The target is gamma-glutamylcyclotransferase from Paracoccaceae.

Target sequence: MKQVLVFAYGLDLHPEEIGKLCPSAKPLARASARGWRIGFFGHSRVWDGAEESLIPDPDAHVPGVIYALAPSEAEMLEAARGVKLNGTGRYFHTPIDVVTEDGLSLGAVALIKTERRAERPPSRPYRDRIAEGARLHGLDPDYIAALAALPATEPAYPVPMAIQLPIFAGSCC

Starting minibinder: MSNEEIKEIAKILKEDPELRELLKKVIIKAFKNGYFGPMSLYWKLAKEAGMDQLKIFREIMKELQ

Co-folded model of the target and the binder:
């Protein structure tokens, strides 16, 4: 198959955020991951707070969006989210079951945090960015309100933090 | 590991049903025991070898419930 189906439930819900990495990404359908809940783990220096994951929970579900991505854009998204084949990544890739609003069951790739032992809050701007992405896709308003009410911390510096990129022309000490 | 190296290993898996069954067992056991580091590699190998990833994932989820 020429396209990769990805279930977005976090930062990648926001059209501006996924659009930075996957300019040809288009939402295919609103969907739900049954048997999961959302939680936050680790620490992103870019956002000064924890990042989202799915957590198995048979009594819950996570609303999100299925994107159909070109393979190269799916690889770029995974790299940007810290998927590493050598096993040292922040996230790992896994297929999951999702169900569209029309009741269609299908498989999609989700990114799940490699380490999920200690829940930690996201920063408020990160949490709010996810909630805005959910709102822009018209996900369940009660879910959006629950996202926006999650515990969050104020970042210690402006976020998202600008990443210093080495380039040959600008690589001086 | 490169995508090209994954494709080369997958050729071996395509030709050997016993190795595919072993990979399936590794995926299930690693996922259940929280050994998530190598999981992306295992899923990409399974996909390249033509294995039914969603069926394997459904087996995992039944055992986690």
């Amino acid at each position: 198959m020429k396209q990769v189906l990805v279930f977005a439930y976090g930062l990648d819900l926001h059209p501006e955020e996924i659009g930075k990495l996957c300019p040809s990404a288009k939402p295919l359908a609103r969907a739900s991951a049954r048997g999961w809940r959302i939680g936050f783990f680790g620490h992103s220096r870019v956002w000064d707070g924890a990042e989202e994951s799915l957590i198995p929970d048979p009594d819950a579900h996570v609303p999100g969006v299925i994107y159909a991505l070109a393979p190269s854009e799916a690889e770029m998204l995974e790299a940007a989210r810290g998927v590493k084949l050598n096993g040292t990544g922040r996230y790992f890739h896994t297929p999951i079951d999702v169900v569209t609003e029309d009741g269609l069951s299908l498989g999609a790739v989700a990114l799940i945090k490699t380490e999920r032992r200690a829940e930690r809050p996201p920063s408020r701007p990160y949490r709010d960015r996810i909630a805005e992405g959910a709102r822009l896709h018209g996900l369940d308003p009660d879910y959006i309100a629950a996202l926006a009410a999650l515990p969050a911390t104020e970042p210690a510096y402006p976020v998202p933090m600008a990443i210093q990129l080495p380039i040959f022309a600008g690589s001086c000490c | 590991m490169s995508n090209e190296e994954i494709k080369e290993i997958a050729k071996i898996l395509k030709e050997d049903p016993e190795l595919r069954e072993l990979l399936k067992k590794v995926i299930i056991k690693a996922f259940k025991n929280g050994y998530f580091g190598p999981m992306s590699l295992y899923w990409k190998l399974a996909k390249e070898a033509g294995m039914d990833q969603l069926k394997i994932f459904r087996e995992i989820m039944k055992e986690l419930q």

Every structure and outcome here comes from a computer prediction, not a laboratory measurement.

Could changing the binder's serine 40 to tyrosine weaken the interaction with the target?

Prediction: Yes, it likely weakens it greatly. Ser40, on helix 3, hydrogen-bonds to the backbone of target His93. With tyrosine there is no reliable bound structure, perhaps because the ring cannot fit so close to that backbone. The starting sequence remains the working design.

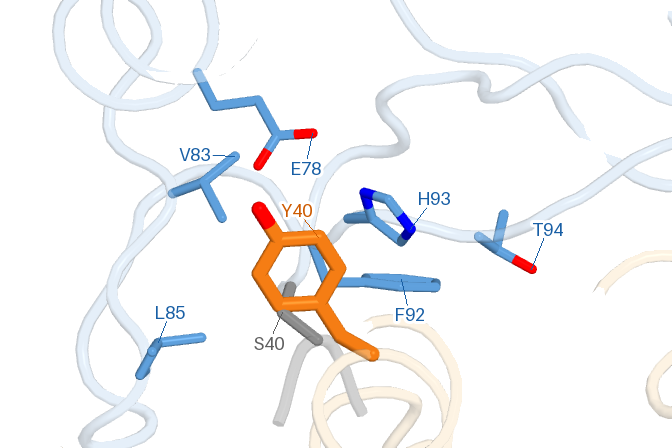
Serine 40 to tyrosine, overlaid on the earlier pose, with the old side chain gray, the new one orange and target residues, including Phe92 and His93, blue. Each close-up shows one of several predicted models, with close polar atoms joined by dashes; the text goes by what most predictions agree on, which may be fewer bonds.

What's the binding verdict on serine 40 to aspartate?

Prediction: Unfavorable, with much weaker binding expected. Asp40 keeps the backbone bond, adds another to target His93 and packs against target Val83 and Phe92, but binder Trp43 loses its hydrogen bond to target Thr94. Burying a charge may cost more than the new contacts repay. Ser40 stays.

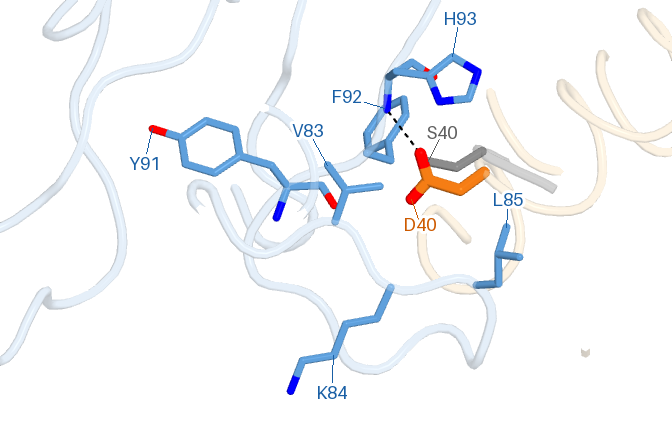
Serine 40 to aspartate, near target Val83, Phe92 and His93.

Does phenylalanine 31 to tryptophan compromise binding relative to the working design?

Prediction: No, it's a predicted improvement, and the change is kept. On helix 2, Phe31 rests against target Phe92, while Trp31 also reaches target Thr94. The larger ring probably covers this surface more fully.

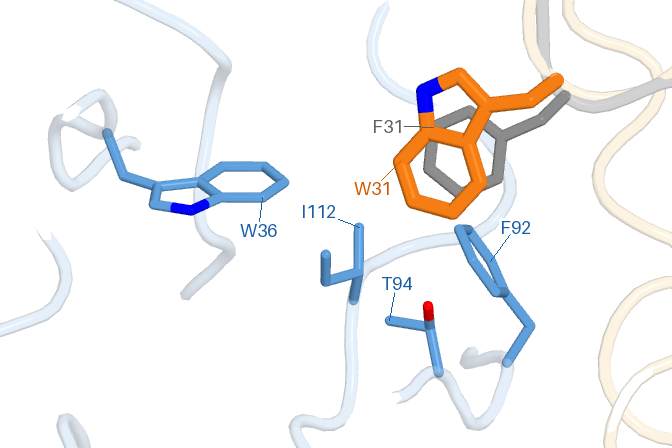
Phenylalanine 31 to tryptophan, with target Trp36, Phe92, Thr94 and Ile112.

Could phenylalanine 36 to tyrosine, glutamine 53 to aspartate and phenylalanine 57 to leucine together weaken the interaction?

Prediction: Unlikely; they should strengthen it. Binder Tyr36 keeps the old ring's contacts with target Phe92, Thr114 and Arg116 and adds a hydrogen bond to Arg116. Asp53, like the glutamine, lies against target Pro95. Leu57 also retains Pro95 but gives up target Trp36 and Ile96. All three changes carry forward, though this step cannot say which helps.

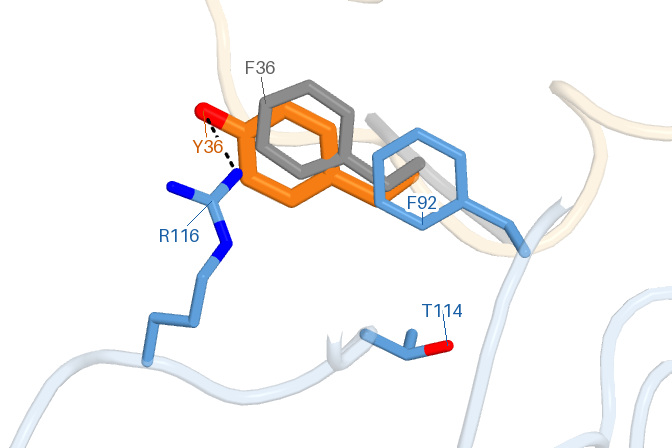
Phenylalanine 36 to tyrosine, with target Phe92, Thr114 and Arg116.

What's the binding verdict on asparagine 3 to aspartate?

Prediction: Indifferent, with no real change expected. Asn3, on helix 1, hydrogen-bonds to target Glu75, whereas Asp3 sets one negative charge beside another. That this hardly matters suggests the contact contributes little. The working design keeps Asn3.

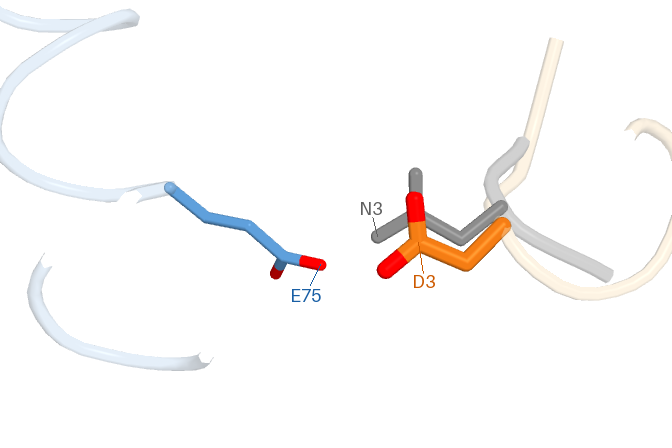
Asparagine 3 to aspartate, beside target Glu75.

Does proline 38 to tyrosine compromise binding?

Prediction: No, modelled binding improves, and Tyr38 joins the working design. Pro38, in a binder loop, only grazes target Gly87. The tyrosine lies along target Asn86 and Gly87 and hydrogen-bonds to the Asn86 backbone, plausibly securing one loop to the other. Binder Ser40 also gains contact with target His93, and binder Leu41 with target Leu85, although Asn3's hydrogen bond and a salt bridge from binder Lys44 to target Glu78 disappear.

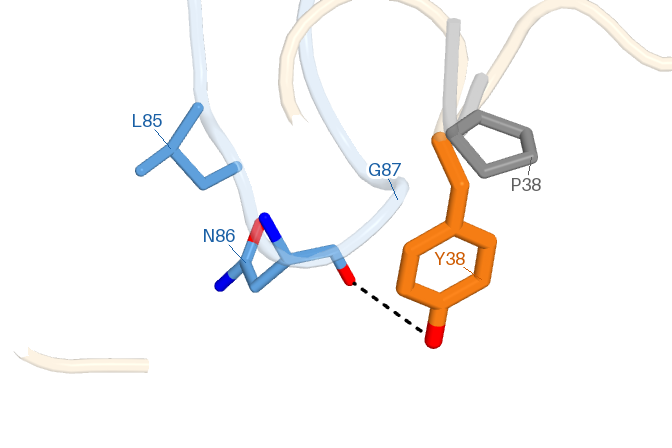
Proline 38 to tyrosine, with target Leu85, Asn86 and Gly87.

Could serine 40 to glycine, leucine 41 to alanine and leucine 54 to serine weaken the interaction?

Prediction: Yes, they likely weaken it severely, and none is kept. The changes trim side chains that meet target His93, Leu85 and the stretch from Pro95 to Asp97, respectively. The binder can no longer be placed with confidence, and the blame cannot be divided from this step alone.

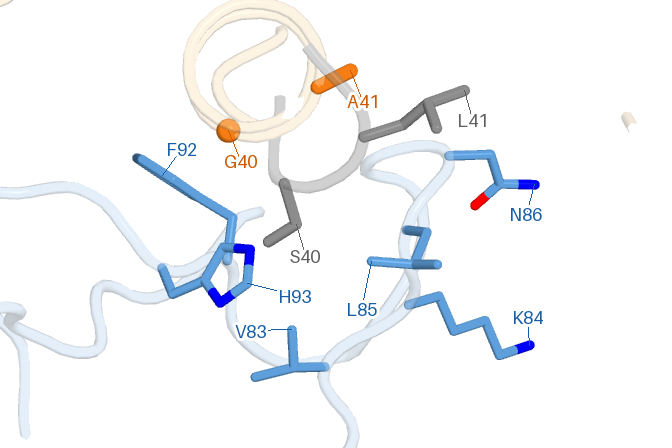
Serine 40 to glycine and leucine 41 to alanine, near target Leu85, Phe92 and His93.

What's the binding verdict on arginine 58 to glycine?

Prediction: Unfavorable, with far weaker computed binding. Arg58, on helix 4, packs against target Asp97 and forms a salt bridge with it, while glycine makes no lasting contact and may also loosen the helix. Binder Trp31 and Tyr36 lose contacts too, suggesting that the whole binder shifts. Arg58 stays.

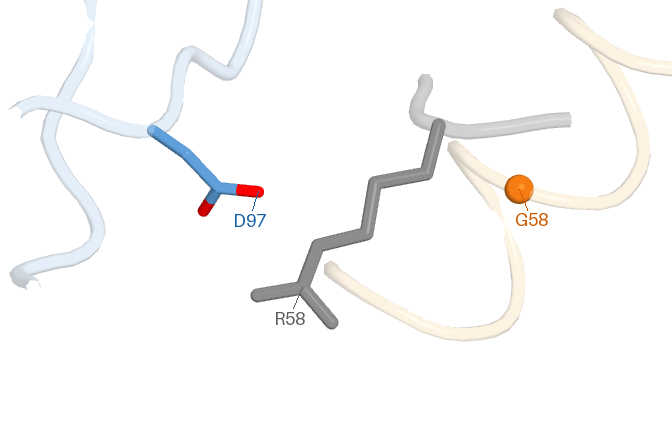
Arginine 58 to glycine, beside target Asp97.

Does leucine 54 to tyrosine compromise binding relative to the working design?

Prediction: Yes, it is expected to compromise it badly, so Leu54 remains. The leucine fits against target Pro95, Ile96 and Asp97. Tyrosine keeps Pro95 but otherwise meets target Gly107 and Ala108, and binder Trp31 and Tyr36 again lose contacts. The ring may be too bulky to sit where leucine does.

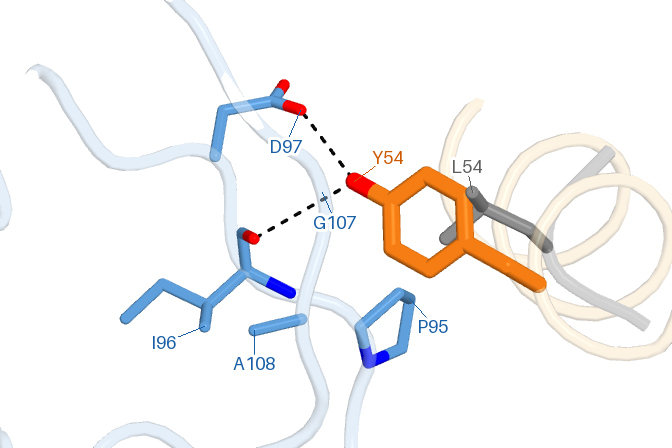
Leucine 54 to tyrosine, with the old binder overlaid on the new pose, near target Pro95, Asp97, Gly107 and Ala108.

Could leucine 54 to serine, on its own, weaken the interaction?

Prediction: Yes, it likely does, though less than tyrosine, and it is dropped. Ser54 only brushes target Pro95, Asp97 and Gly107. With both a small polar residue and a large aromatic one faring worse, the site seems to prefer a medium-sized hydrophobic side chain.

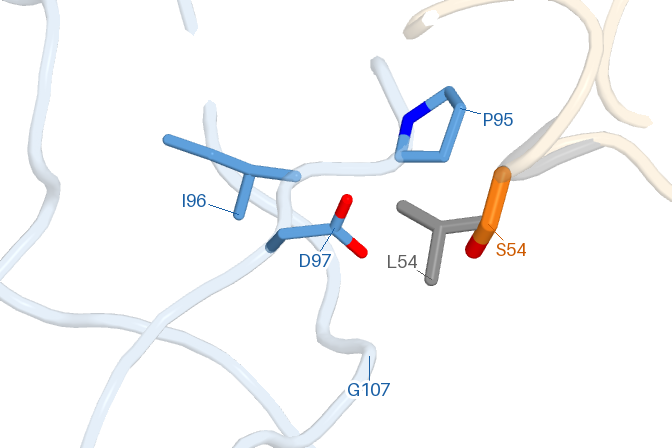
Leucine 54 to serine, with target Pro95, Ile96, Asp97 and Gly107.

What's the binding verdict on glycine 37 to valine?

Prediction: Unfavorable, with weaker binding expected. Gly37 makes only glancing contact, while Val37 packs against target Gly87 and forms a backbone hydrogen bond with it. Its neighbors appear to pay for that: binder Tyr36 stops packing against target Arg116, and binder Tyr38 loses its bond to target Asn86 and its contact with Gly87. Gly37 stays.

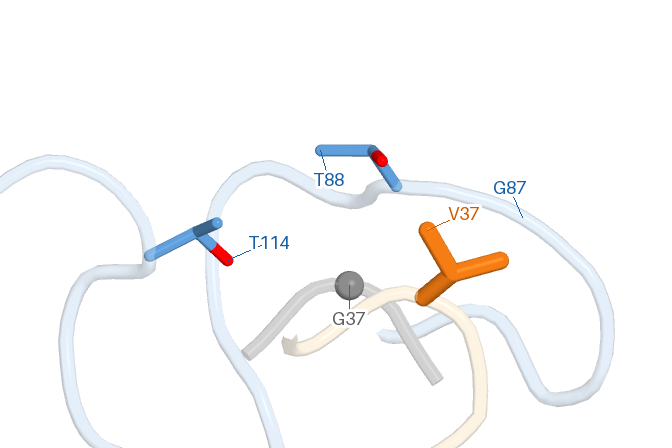
Glycine 37 to valine, with target Gly87, Thr88 and Thr114.

Does reverting tryptophan 31 to phenylalanine compromise binding?

Prediction: Yes, modelled binding falls sharply, so Trp31 is retained. In the working design it now touches target Trp36, Phe92, Thr94 and Ile112, of which phenylalanine reaches only Phe92. This supports the idea that the patch needs the broader ring.

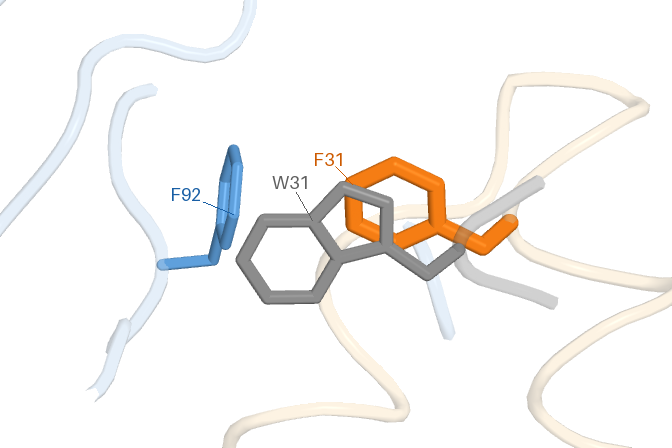
Tryptophan 31 to phenylalanine, with the old binder overlaid on the new pose, beside target Phe92.

Could glycine 37 to serine weaken the interaction?

Prediction: Yes, it likely weakens it greatly, and glycine stays. No dependable bound structure emerges, so contacts cannot explain why serine fares worse than the larger valine. Both results would fit a binder loop that needs a backbone shape most accessible to glycine.

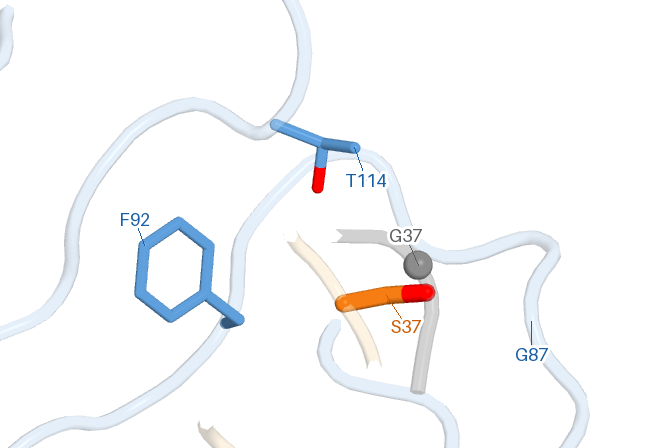
Glycine 37 to serine, overlaid on the earlier pose, near target Gly87, Phe92 and Thr114.

What's the binding verdict on tyrosine 36 to glutamate, leucine 41 to phenylalanine and arginine 58 to glutamine?

Prediction: Unfavorable, with much weaker binding expected, and the set is discarded. Glu36 gains a salt bridge to target Arg116 but no longer packs against it or target Thr114. Phe41 meets target Leu85 as leucine does, and Gln58 holds target Asp97 by a hydrogen bond instead of a salt bridge. The losses at binder positions 36 and 58 are plausible causes, but neither is isolated.

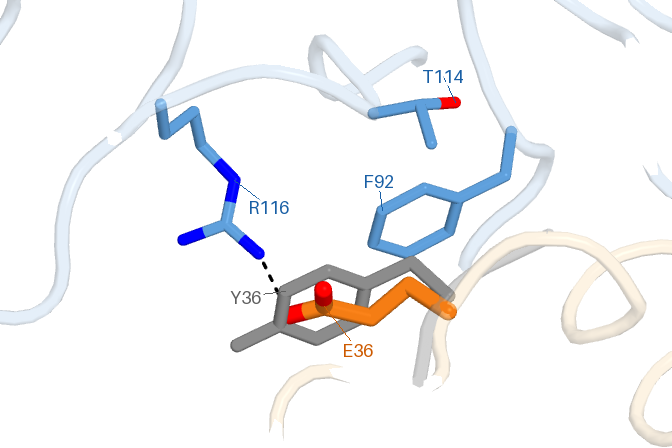
Tyrosine 36 to glutamate, with target Phe92, Thr114 and Arg116.

Do tyrosine 38 to histidine, leucine 41 to methionine and leucine 54 to methionine compromise binding?

Prediction: Yes, computed binding is weaker, and the working design stands. His38 preserves the tyrosine's contacts, Met54 preserves the leucine's and adds target Gly107, and Met41 scarcely reaches target Leu85. Binder Ser40 and Trp43 also lose hydrogen bonds to target His93 and Thr94. Helix 3 may sit less snugly, though no single change can be blamed.

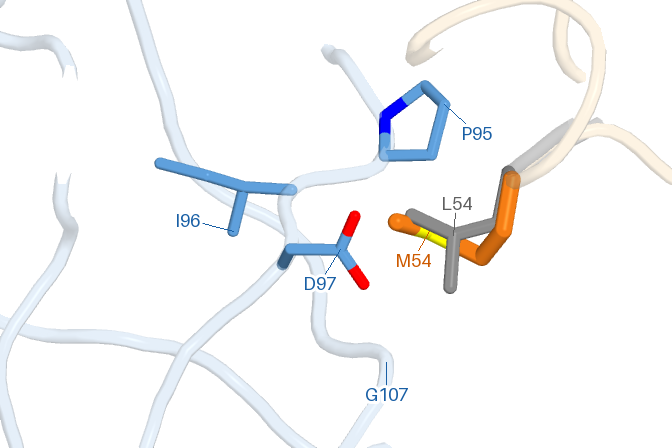
Leucine 54 to methionine, with target Pro95, Ile96, Asp97 and Gly107.

Could isoleucine 6 to threonine weaken the interaction?

Prediction: Yes, it likely weakens it greatly, so Ile6 stays. The variant has no trustworthy placement on the target, which Ile6's faint contact with target Leu85 does not explain. A smaller, more polar residue might disturb how helix 1 packs within the binder.

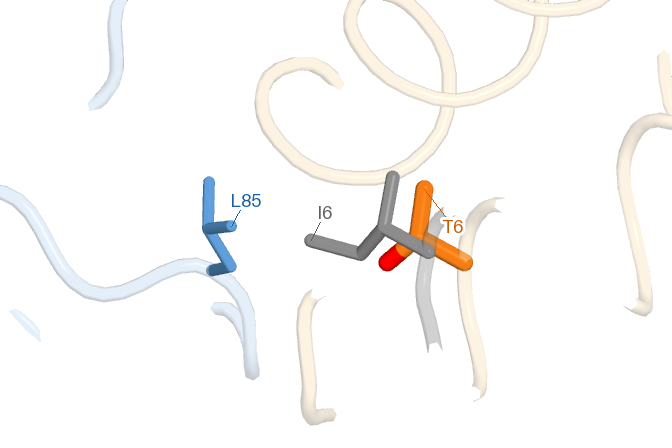
Isoleucine 6 to threonine, near target Leu85.

The best design overall combines phenylalanine 31 to tryptophan, phenylalanine 36 to tyrosine, proline 38 to tyrosine, glutamine 53 to aspartate and phenylalanine 57 to leucine. Its predicted binding is far better than the starting design's, and its interface is modelled with confidence.

Final sequence: MSNEEIKEIAKILKEDPELRELLKKVIIKAWKNGYYGYMSLYWKLAKEAGMDDLKILREIMKELQ

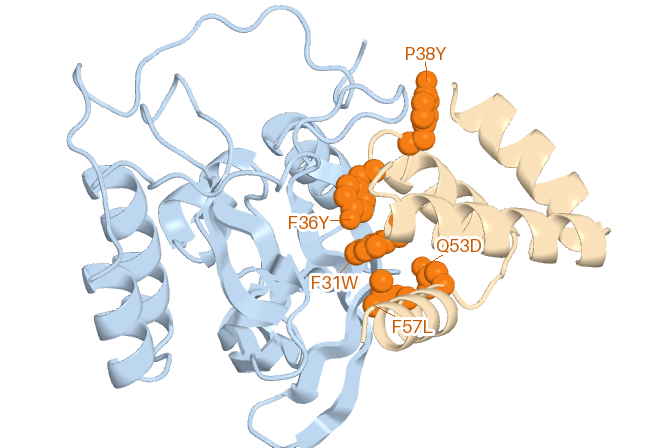
The final complex, with the target pale blue, the binder pale orange and side chains that differ from the start as orange spheres.

The predictions favor a binder that covers the target strand from Phe92 to Asp97 and the loops beside it. At one end, that means aromatic binder residues: a broad tryptophan at 31 over target Phe92 and Thr94, and rings that can also hydrogen-bond at 38, facing target Asn86, and probably at 36, facing target Arg116. In the middle, a small, neutral serine at 40 suits target His93, supported by binder Leu41 and Trp43, the latter never varied. At the other end, leucine at 54 and a positively charged arginine at 58 suit target Pro95 through Asp97.

The predictions disfavor bulk or negative charge at binder position 40, a large ring or small polar residue at 54, and replacing binder Gly37, Ile6 or Arg58. They also caution against chasing extra contacts: the salt bridge from binder Lys44 to target Glu78 returns in several poorer variants without rescuing them.